# Recognition of Endonuclease V by a nanobody

The surface that this nanobody covers on Endonuclease V from Dehalococcoides mccartyi combines an exposed strand, rich in charged side chains, with a partly hydrophobic helix and the loops around them. All structures and outcomes described here come from prediction, not measurement, and real binding may differ.

Target sequence: MNVKIKKLHNWDMTPTEAILLQRELAQKVSACGTLSSISLVAGADVWHSRTSGMGRAAVVVLSYPDMNLVEVSRSEGDCHIPYIPGLLSFREMPLLLSAFEGLESMPDFILMDGQGLAHPRRLGIASHLGLFLNKPVIGCAKSRLVGEYAPLADEAGSYSDLYHNSQLVGRVLRTRRGVNPLFISVGHKICLEEACSRVADCCRGYRLPEPLRHAHLAAAQLI

Starting nanobody: EVQLVESGGGLVQPGGSLRLSCAASGFTFDISNMYWVRQAPGKGLEWVSEINYGGSSTKYADSVEGRFTISRDNAKNTLYLQMNSLRPEDTAVYYCAKKGETYLRGQLRFGSRGQGTLVTVSS

The two are predicted to dock like this:
């Protein structure tokens, strides 16, 4: 049974229209929920060619908690929309949604390479994706977009809360000793504490949790 | 279930024109990148043309550029290929396809190609 895509809006719009839409959609994001009866997790990433306008989205489904690869879905095509900070989802979402729609396995939650609520308008790509899928999504970004946090200890498991404009928007988590931390934020239908716990559950000695590590490899066509 | 149904093929003389259509259902057409491939008798599949989900970007194989035009109508869930100045070497079964692939436990599970429509270019 394929993953269903809600039709929330069309993709033909200006940057000004996109910002207004983000403010409207952000009101629909849920930062509440815990997960139960988890058997499948998905990771999602988008690769962009350095020399062409080509983009490739990859979604991988792994068994949870064993992290065995179950399914890979890819979609690709020209992606001529330029990167604009804070508007990433308008660049990447058509490819991502197409890859999710190709899945036969139904993930119980999703890790997305990008921000959730840790975003200027509280609608990063993980939150945008969560609304379209109506599923729990966690943003796991490799770099900060907004917010401040206290320094972290070097040990794996060390963390600091991420605040933007006095609002808790995420958590900075050291997943591997001596390596740059991950920026975790709620995407949709999950609370921050649960999101961080599930990311940690998916880690197997690398900076990236296994669903995102596999998604990165799949987007690069190395698996 | 994904369905792609090609039509519009037939017999045409060299220099003639045909317009192929591909009716799409069972997936979200207006977020999908689409393409045409063809298979000449006794040959492998040859990529012909592709178009992004919004229709703003098109690409063509060198062998057809300037003669073929890919287009789409997202309101009708239909992909098109206008073929002008046809040559005998354009003779093939033409397939439309959704760009992307799915592997379930290492096996290809998402066949995103239709059954094809035959184009024959002959005097």
């Amino acid at each position: 049974m394929n993953v269903k895509i809600k039709k929330l809006h069309n993709w033909d719009m200006t940057p000004t229209e996109a910002i207004l839409l983000q403010r409207e959609l952000a009101q629909k994001v849920s930062a509440c929920g815990t997960l139960s009866s988890i058997s499948l997790v998905a990771g999602a990433d988008v690769w962009h060619s350095r020399t062409s306008g080509m983009g490739r989205a990859a979604v991988v489904v792994l068994s949870y908690p064993d992290m065995n690869l179950v399914e890979v879905s890819r979609s690709e095509g020209d992606c001529h929309i330029p990167y604009i900070p804070g508007l990433l989802s308008f660049r990447e979402m058509p490819l991502l949604l197409s890859a999710f729609e190709g899945l036969e396995s139904m993930p119980d939650f999703i890790l997305m390479d990008g921000q959730g609520l840790a975003h200027p308008r509280r609608l990063g790509i993980a939150s945008h994706l969560g609304l379209f899928l109506n599923k729990p999504v966690i943003g796991c970004a490799k770099s900060r977009l907004v917010g401040e946090y206290a320094p972290l200890a070097d040990e794996a498991g060390s963390y600091s809360d991420l605040y933007h404009n006095s609002q808790l928007v995420g958590r900075v988590l050291r997943t591997r000793r001596g390596v740059n931390p991950l920026f975790i934020s709620v995407g949709h239908k999950i609370c921050l504490e649960e999101a961080c716990s599930r990311v940690a559950d998916c880690c197997r000695g690398y900076r990236l949790p296994e669903p995102l590590r596999h998604a990165h490899l799949a987007a690069a066509q190395l698996i | 279930e994904v369905q792609l149904v090609e039509s519009g093929g037939g017999l045409v003389q060299p220099g003639g024109s045909l317009r192929l259509s591909c009716a799409a259902s069972g997936f979200t057409f207006d977020i999908s990148n689409m393409y045409w491939v063809r298979q000449a008798p006794g040959k492998g599949l040859e990529w012909v043309s592709e178009i992004n989900y919004g229709g703003s970007s098109t690409k063509y194989a060198d062998s057809v550029e300037g003669r073929f035009t890919i287009s789409r109508d997202n309101a009708k869930n239909t992909l098109y290929l206008q073929m002008n100045s046809l040559r005998p070497e354009d003779t093939a079964v033409y397939y439309c396809a959704k760009k992307g692939e799915t592997y379930l436990r290492g096996q290809l599970r998402f066949g995103s190609r239709g059954q094809g429509t035959l184009v024959t270019v002959s005097s």

Residues are numbered sequentially along each chain, not by an antibody scheme. At the outset, the binder's CDR3 pairs backbone to backbone with target Val70, Val72 and Arg74. Binder Ile31 in CDR1 and Tyr53 in CDR2 cover the patch around target Trp11, Pro94 and Leu97, while binder Ser57 and Lys59 engage target Asp78. Each step makes one or two swaps in the template, the best design so far, and is judged against it.

Step 1. Should N33Y be made, predicted recognition of the target will probably deteriorate. In CDR1, Asn33 hydrogen-bonds to the backbone of target Glu76 and rests on Gly77. Tyrosine bonds to the backbone of target Asp78 instead and extends the packing to Leu95, but binder Glu50 now lies near the like-charged Asp78. That repulsion may offset the added packing, and the template stays.

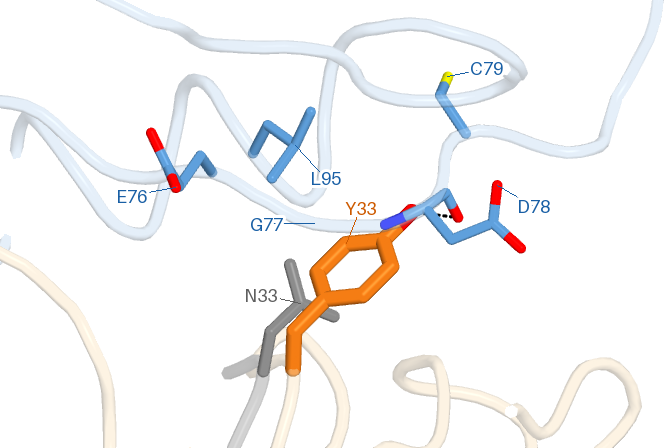
N33Y beside target Glu76, Gly77, Asp78 and Leu95, with the old side chain gray, the new one orange and target residues blue. The close-ups each come from a single predicted structure, whose polar contacts are dashed; the text goes by what most predictions agree on, which may be fewer bonds.

Step 2. In the E101Y and L104R variant, modelled recognition is poorer than in the template. Within CDR3, Arg104 gains salt bridges to target Glu71 and Glu104, while Tyr101 trades a salt bridge with target Arg74 for hydrogen bonds to Glu76 and Gln221. The backbone bond from binder Arg105 to target Val70 also disappears. The losses may outweigh the gains, but this step cannot separate the swaps, and neither is kept.

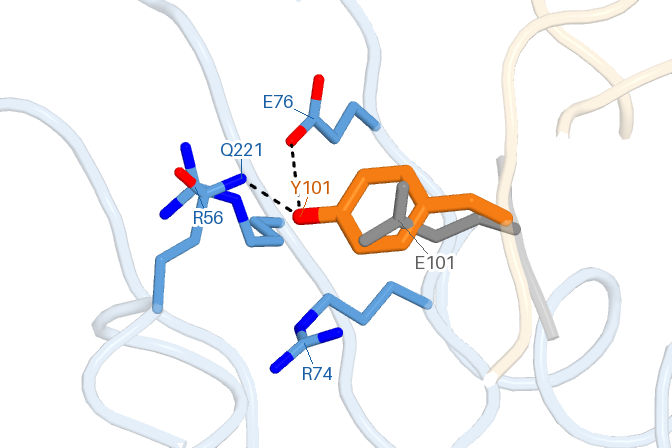
E101Y with target Arg56, Arg74, Glu76 and Gln221.

Step 3. With Y53V and Y103L, the binder's predicted hold on the target is far weaker, and both are dropped. In the template, binder Tyr53 lies against target Trp11 and Pro94, and binder Tyr103 pairs with target Val72 through its backbone. The variant cannot be placed reliably, so its contacts are unknown. Valine may be too short to cover the hydrophobic patch, though either swap could be responsible.

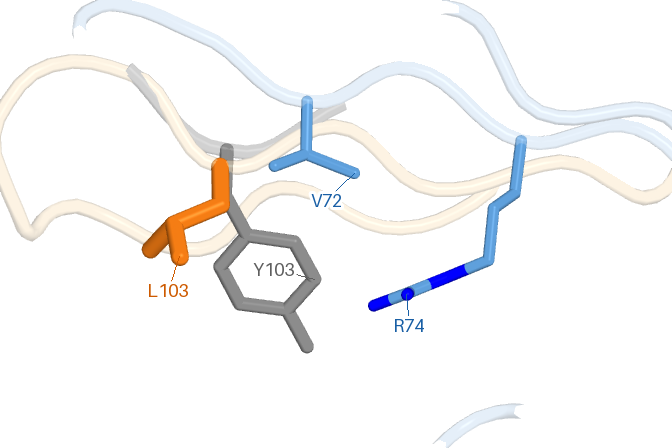
Y103L beside target Val72 and Arg74.

Step 4. For N33S with N52H, computed affinity shows a decline from the template, which stands. Binder Ser33 keeps the bond to the target's Glu76 backbone but leaves Gly77. In CDR2, Asn52 only grazes target Asp78, whereas histidine hydrogen-bonds to it and meets target Met54 and Gly77. Binder Lys59 loses its salt bridge to Asp78, so the new contacts seem to displace existing ones without repaying their loss.

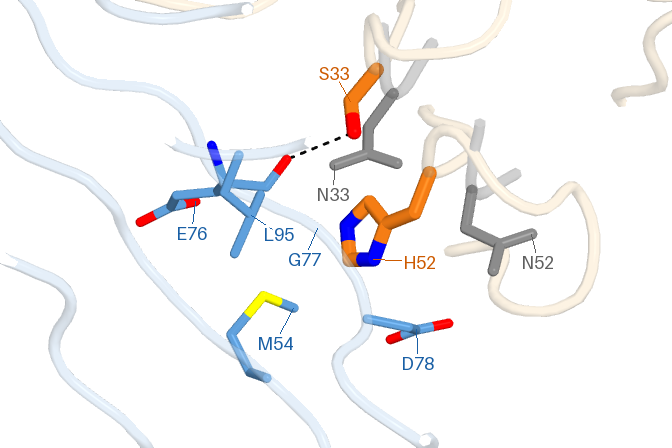
N52H and N33S among target Met54, Glu76, Gly77 and Asp78.

Step 5. Per the model, binding after G54I and L108R moves upward. In CDR2, Gly54 has no lasting contact, while isoleucine reaches target His80, as binder Tyr53 now does too. Position 108 in CDR3 makes no steady contact as leucine or arginine. Added packing against the target loop is a plausible cause, although an indirect effect of Arg108 cannot be excluded. Both swaps enter the template.

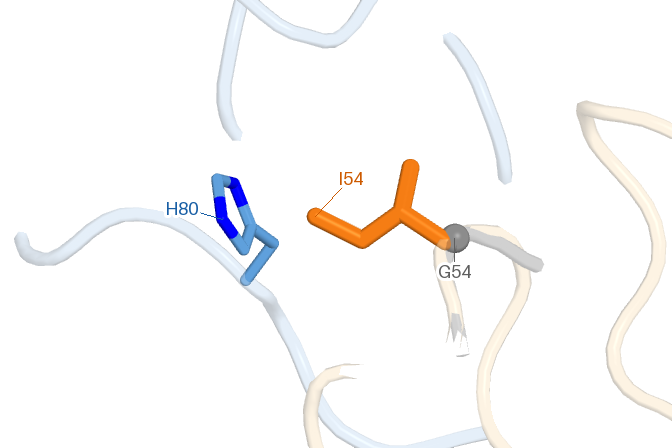
G54I beside target His80.

Step 6. Within this new template, E101Y and L104R greatly decrease predicted affinity. Binder Tyr101 keeps the backbone pairing with target Arg74 and hydrogen-bonds to Arg74 and Gln221, but a neutral ring cannot replace the salt bridge. Binder Arg104 bridges to target Glu104, while binder Tyr53 and Ile54 come away from target His80. Disturbance at both sites may explain the size of the drop, and the pair is again set aside.

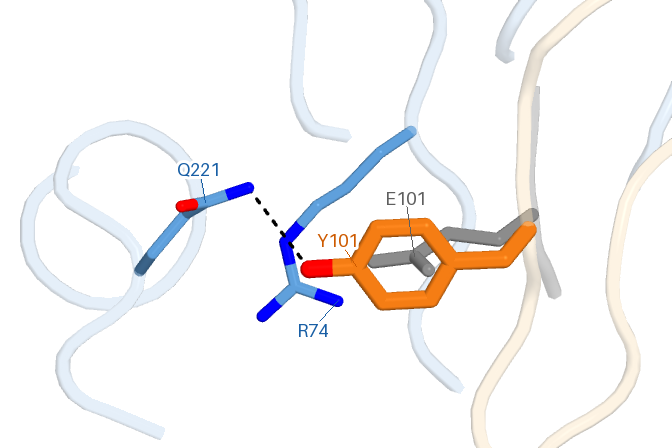
E101Y with target Arg74 and Gln221.

Step 7. Should N33F and Y103F be made, recognition is expected to improve. Binder Phe33 gives up asparagine's hydrogen bond to the target's Glu76 backbone and lies across Gly77, Asp78 and Leu95. Binder Phe103 pairs with target Val72 just as tyrosine does. The contacts suggest that burying a nonpolar ring between strand and helix is worth more than the lost bond. Both swaps are carried forward.

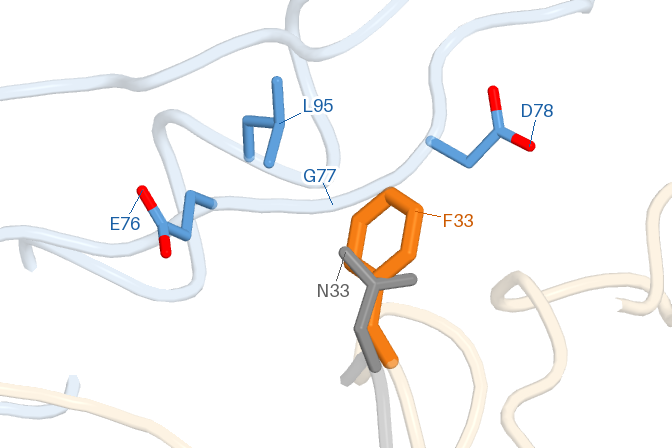
N33F among target Glu76, Gly77, Asp78 and Leu95.

Step 8. In the F103Y variant, predicted recognition is about equal to that of the template. Either binder residue bonds to target Val72 through the backbone, which needs no ring hydroxyl. Since this reversal makes little difference, the gain in step 7 most likely belongs to Phe33. The template keeps Phe103.

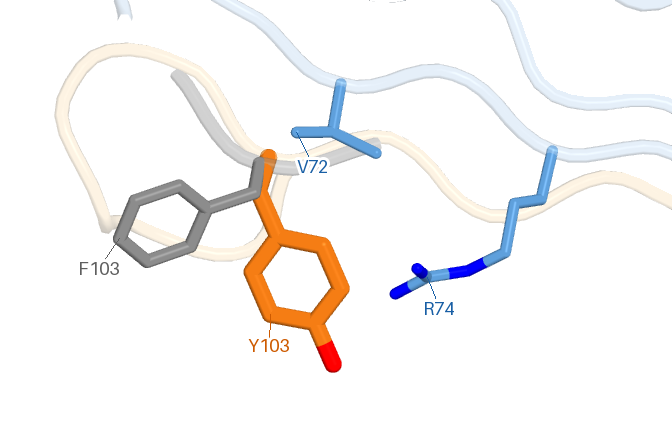
F103Y beside target Val72 and Arg74.

Step 9. In the L104Y variant, the binder's modelled hold is essentially unchanged. Tyrosine covers the same target residues as leucine, Val70, Glu71 and Glu104, while binder Arg109 loses its salt bridge to the last of these. A larger neutral side chain apparently offers this acidic patch no net advantage, and leucine stays.

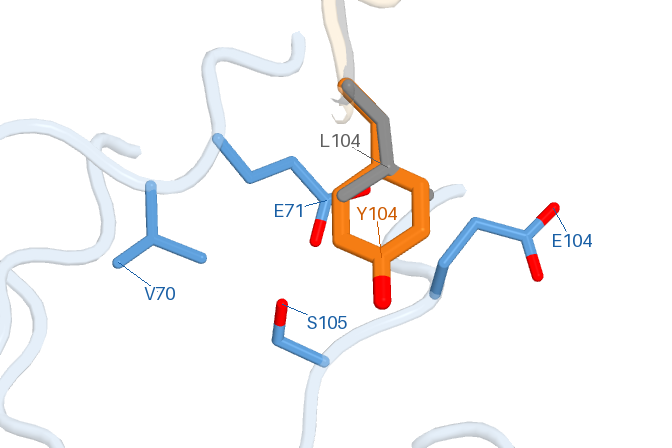
L104Y with target Val70, Glu71, Glu104 and Ser105.

Step 10. For S32L with E101W, computed affinity falls below that of the template. Binder position 32 only brushes the target before and after. Binder Trp101 lies against target Val72, Arg74 and Ile223 but forfeits the salt bridge to Arg74. The nanobody also shifts, and its Thr28 loses its hydrogen bonds to target Glu101. Extra bulk at either position may force this movement, and neither swap is kept.

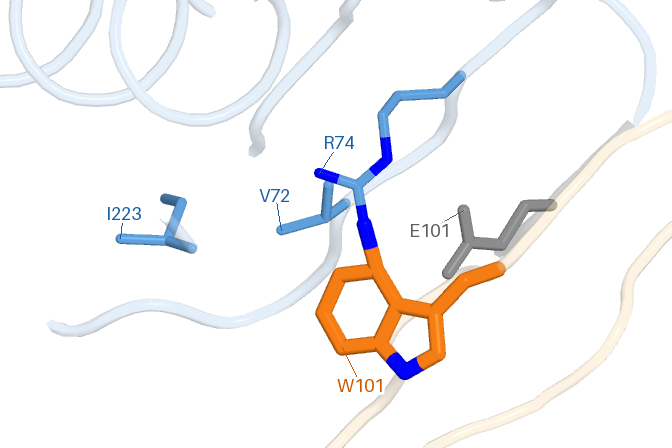
E101W among target Val72, Arg74 and Ile223.

Step 11. Per the model, binding after L104R alone rises above that of the template. Like leucine, the binder's arginine rests against target Glu71 and Glu104, but it also forms salt bridges with both. Charge complementarity is the likely benefit, and Arg104 joins the template. The result points to E101Y as the liability in steps 2 and 6, although those templates differ from this one.

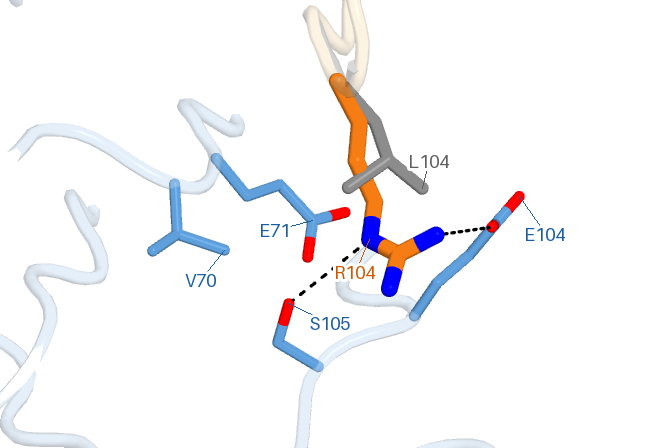
L104R with target Val70, Glu71, Glu104 and Ser105.

Step 12. Within the binder, N52R does not appreciably alter predicted affinity. Asparagine's glancing contact with target Asp78 gives way to packing on target Ile81, which binder Tyr53 in turn stops touching. The arginine forms no salt bridge with Asp78, so its charge appears to go unused. The template retains Asn52.

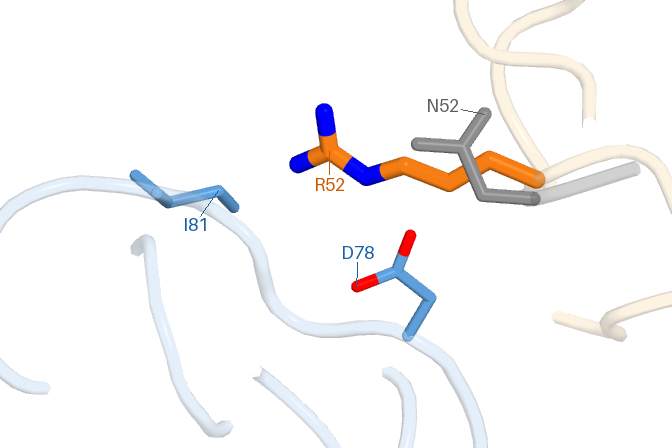
N52R beside target Asp78 and Ile81.

Step 13. Should F33Y and F103V be made, predicted recognition will continue much as before, so neither is adopted. Binder Tyr33 keeps the ring's packing and adds a bond to the target's Asp78 backbone, though binder Lys59 and Arg109 lose their salt bridges. Binder Val103 preserves the pairing with target Val72. Here binder Glu50 ceases to lie near Asp78, the reverse of step 1, which may help explain why tyrosine is tolerated in this setting.

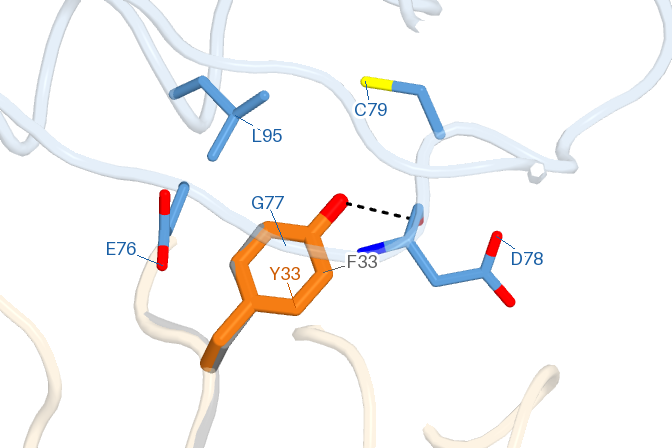
F33Y among target Glu76, Gly77, Asp78 and Leu95.

Step 14. In the I31Y variant, computed recognition is poorer than in the template. Binder Ile31 fits against target Trp11, Pro94 and Leu97, with a backbone hydrogen bond to Ser98. Tyrosine reaches out to target Lys7, His9 and Phe132 but loses Pro94 and Ser98. A close fit to the helix seems to matter more than a longer reach, and isoleucine stays.

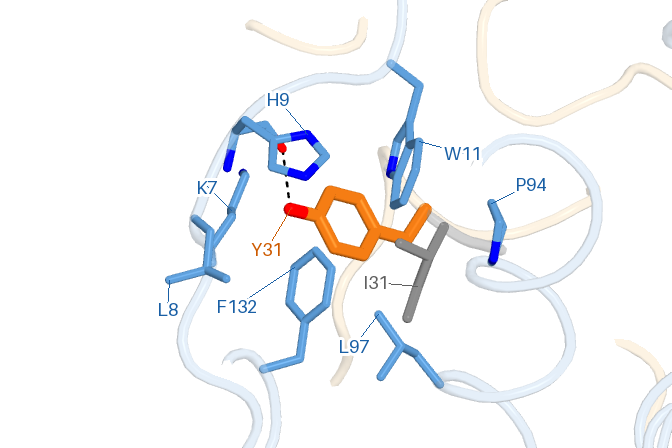
I31Y with target Lys7, His9, Trp11, Pro94, Leu97 and Phe132.

Step 15. In the Y35S variant, the binder's predicted hold on the target is stronger. Binder Tyr35 only skims target Glu76 and Gly77, and serine makes no steady contact. Nearby, binder Phe33 moves its packing from target Asp78 to Glu76, binder Asn52 bonds to the Asp78 backbone, and binder Glu50 no longer sits close to that aspartate. Removing the ring may let its neighbours settle more favorably. Ser35 enters the template.

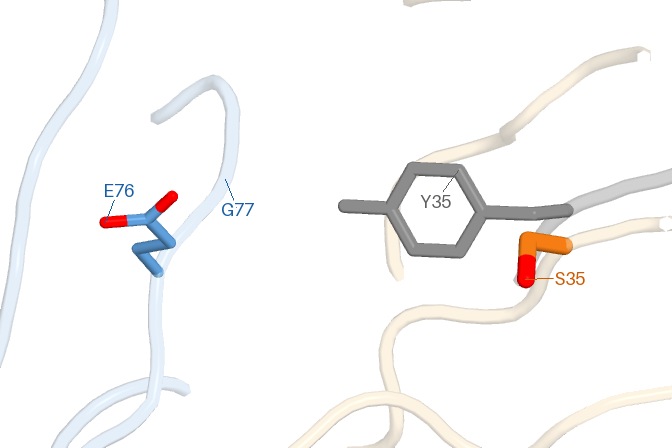
Y35S near target Glu76 and Gly77.

Step 16. For I54L, modelled affinity declines from the template. Binder Ile54 now rests on target Asp12, and leucine touches both Asp12 and His80. However, binder Asn52 and Lys59 lose their bonds to target Asp78, and binder Phe33 leaves target Glu76. The different branching may reposition CDR2 at its neighbours' expense, and isoleucine is retained.

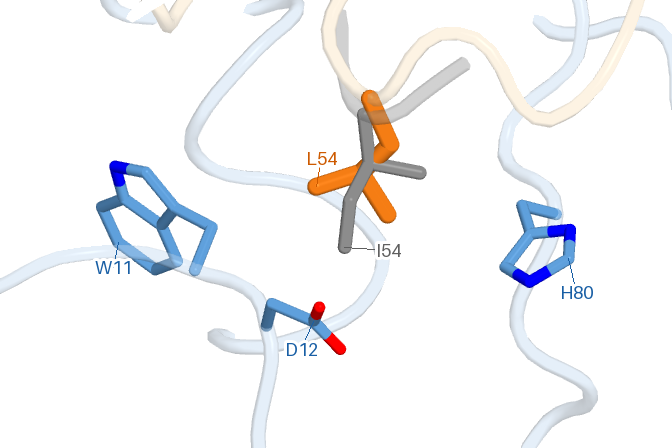
I54L with target Trp11, Asp12 and His80.

Step 17. Per the model, binding after F33N and R104L moves downward. Binder Asn33 recovers its bond to the target's Glu76 backbone but loses the ring's packing on Glu76, Gly77 and Leu95. Binder Leu104 still touches target Glu71 and Glu104, without a salt bridge. The separate costs of these reversals are unknown, but the result agrees with steps 7 and 11, and the template stands.

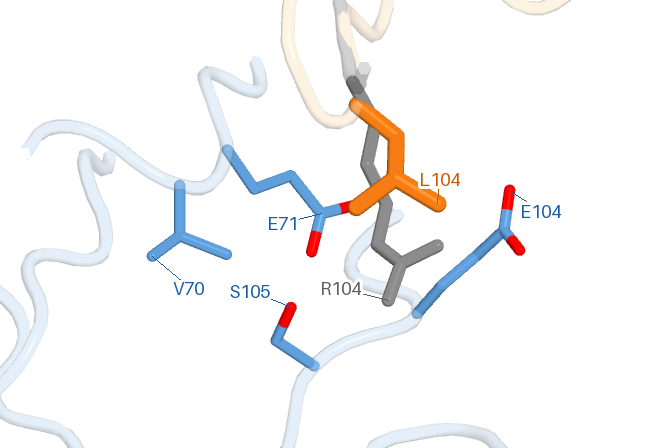
R104L with target Val70, Glu71, Glu104 and Ser105.

The best design is the template from step 15, carrying N33F, Y35S, G54I, Y103F, L104R and L108R. It is predicted to bind far better than the starting nanobody, and its interface is modelled with confidence.

Final nanobody: EVQLVESGGGLVQPGGSLRLSCAASGFTFDISFMSWVRQAPGKGLEWVSEINYIGSSTKYADSVEGRFTISRDNAKNTLYLQMNSLRPEDTAVYYCAKKGETFRRGQRRFGSRGQGTLVTVSS

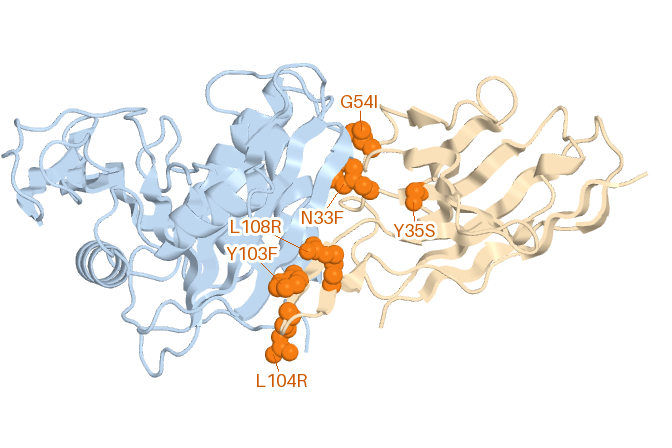
The final complex, with the target pale blue, the binder pale orange and side chains that differ from the start as orange spheres.

Against this target, the predictions favor a CDR3 that pairs its backbone with the exposed strand and matches the charges beside it. Binder Glu101 answers target Arg74, while binder Arg104 and Arg109 meet the acidic patch around target Glu104. Binder position 103 works through its backbone and accepts phenylalanine or tyrosine, and valine in the one pairing tried. Binder Arg108 has no demonstrated benefit of its own and ends up near the like-charged target Arg74.

In the other loops, the predictions favor closely fitted hydrophobic side chains: binder Ile31 and Tyr53 against target Trp11 and Pro94, binder Phe33 over target Gly77 and Leu95, and isoleucine in preference to leucine at binder position 54. A small serine at position 35 appears to help indirectly. Polar anchors complete the interface, with binder Thr28 on target Glu101 and binder Asn52, Ser57 and Lys59 on target Asp78. The predictions disfavor tyrosine at binder position 31, the variants that replace binder Glu101 with an aromatic residue, and the Y53V and Y103L pair. A swap that adds contacts of its own can still weaken predicted binding, so its effect on its neighbours deserves equal attention.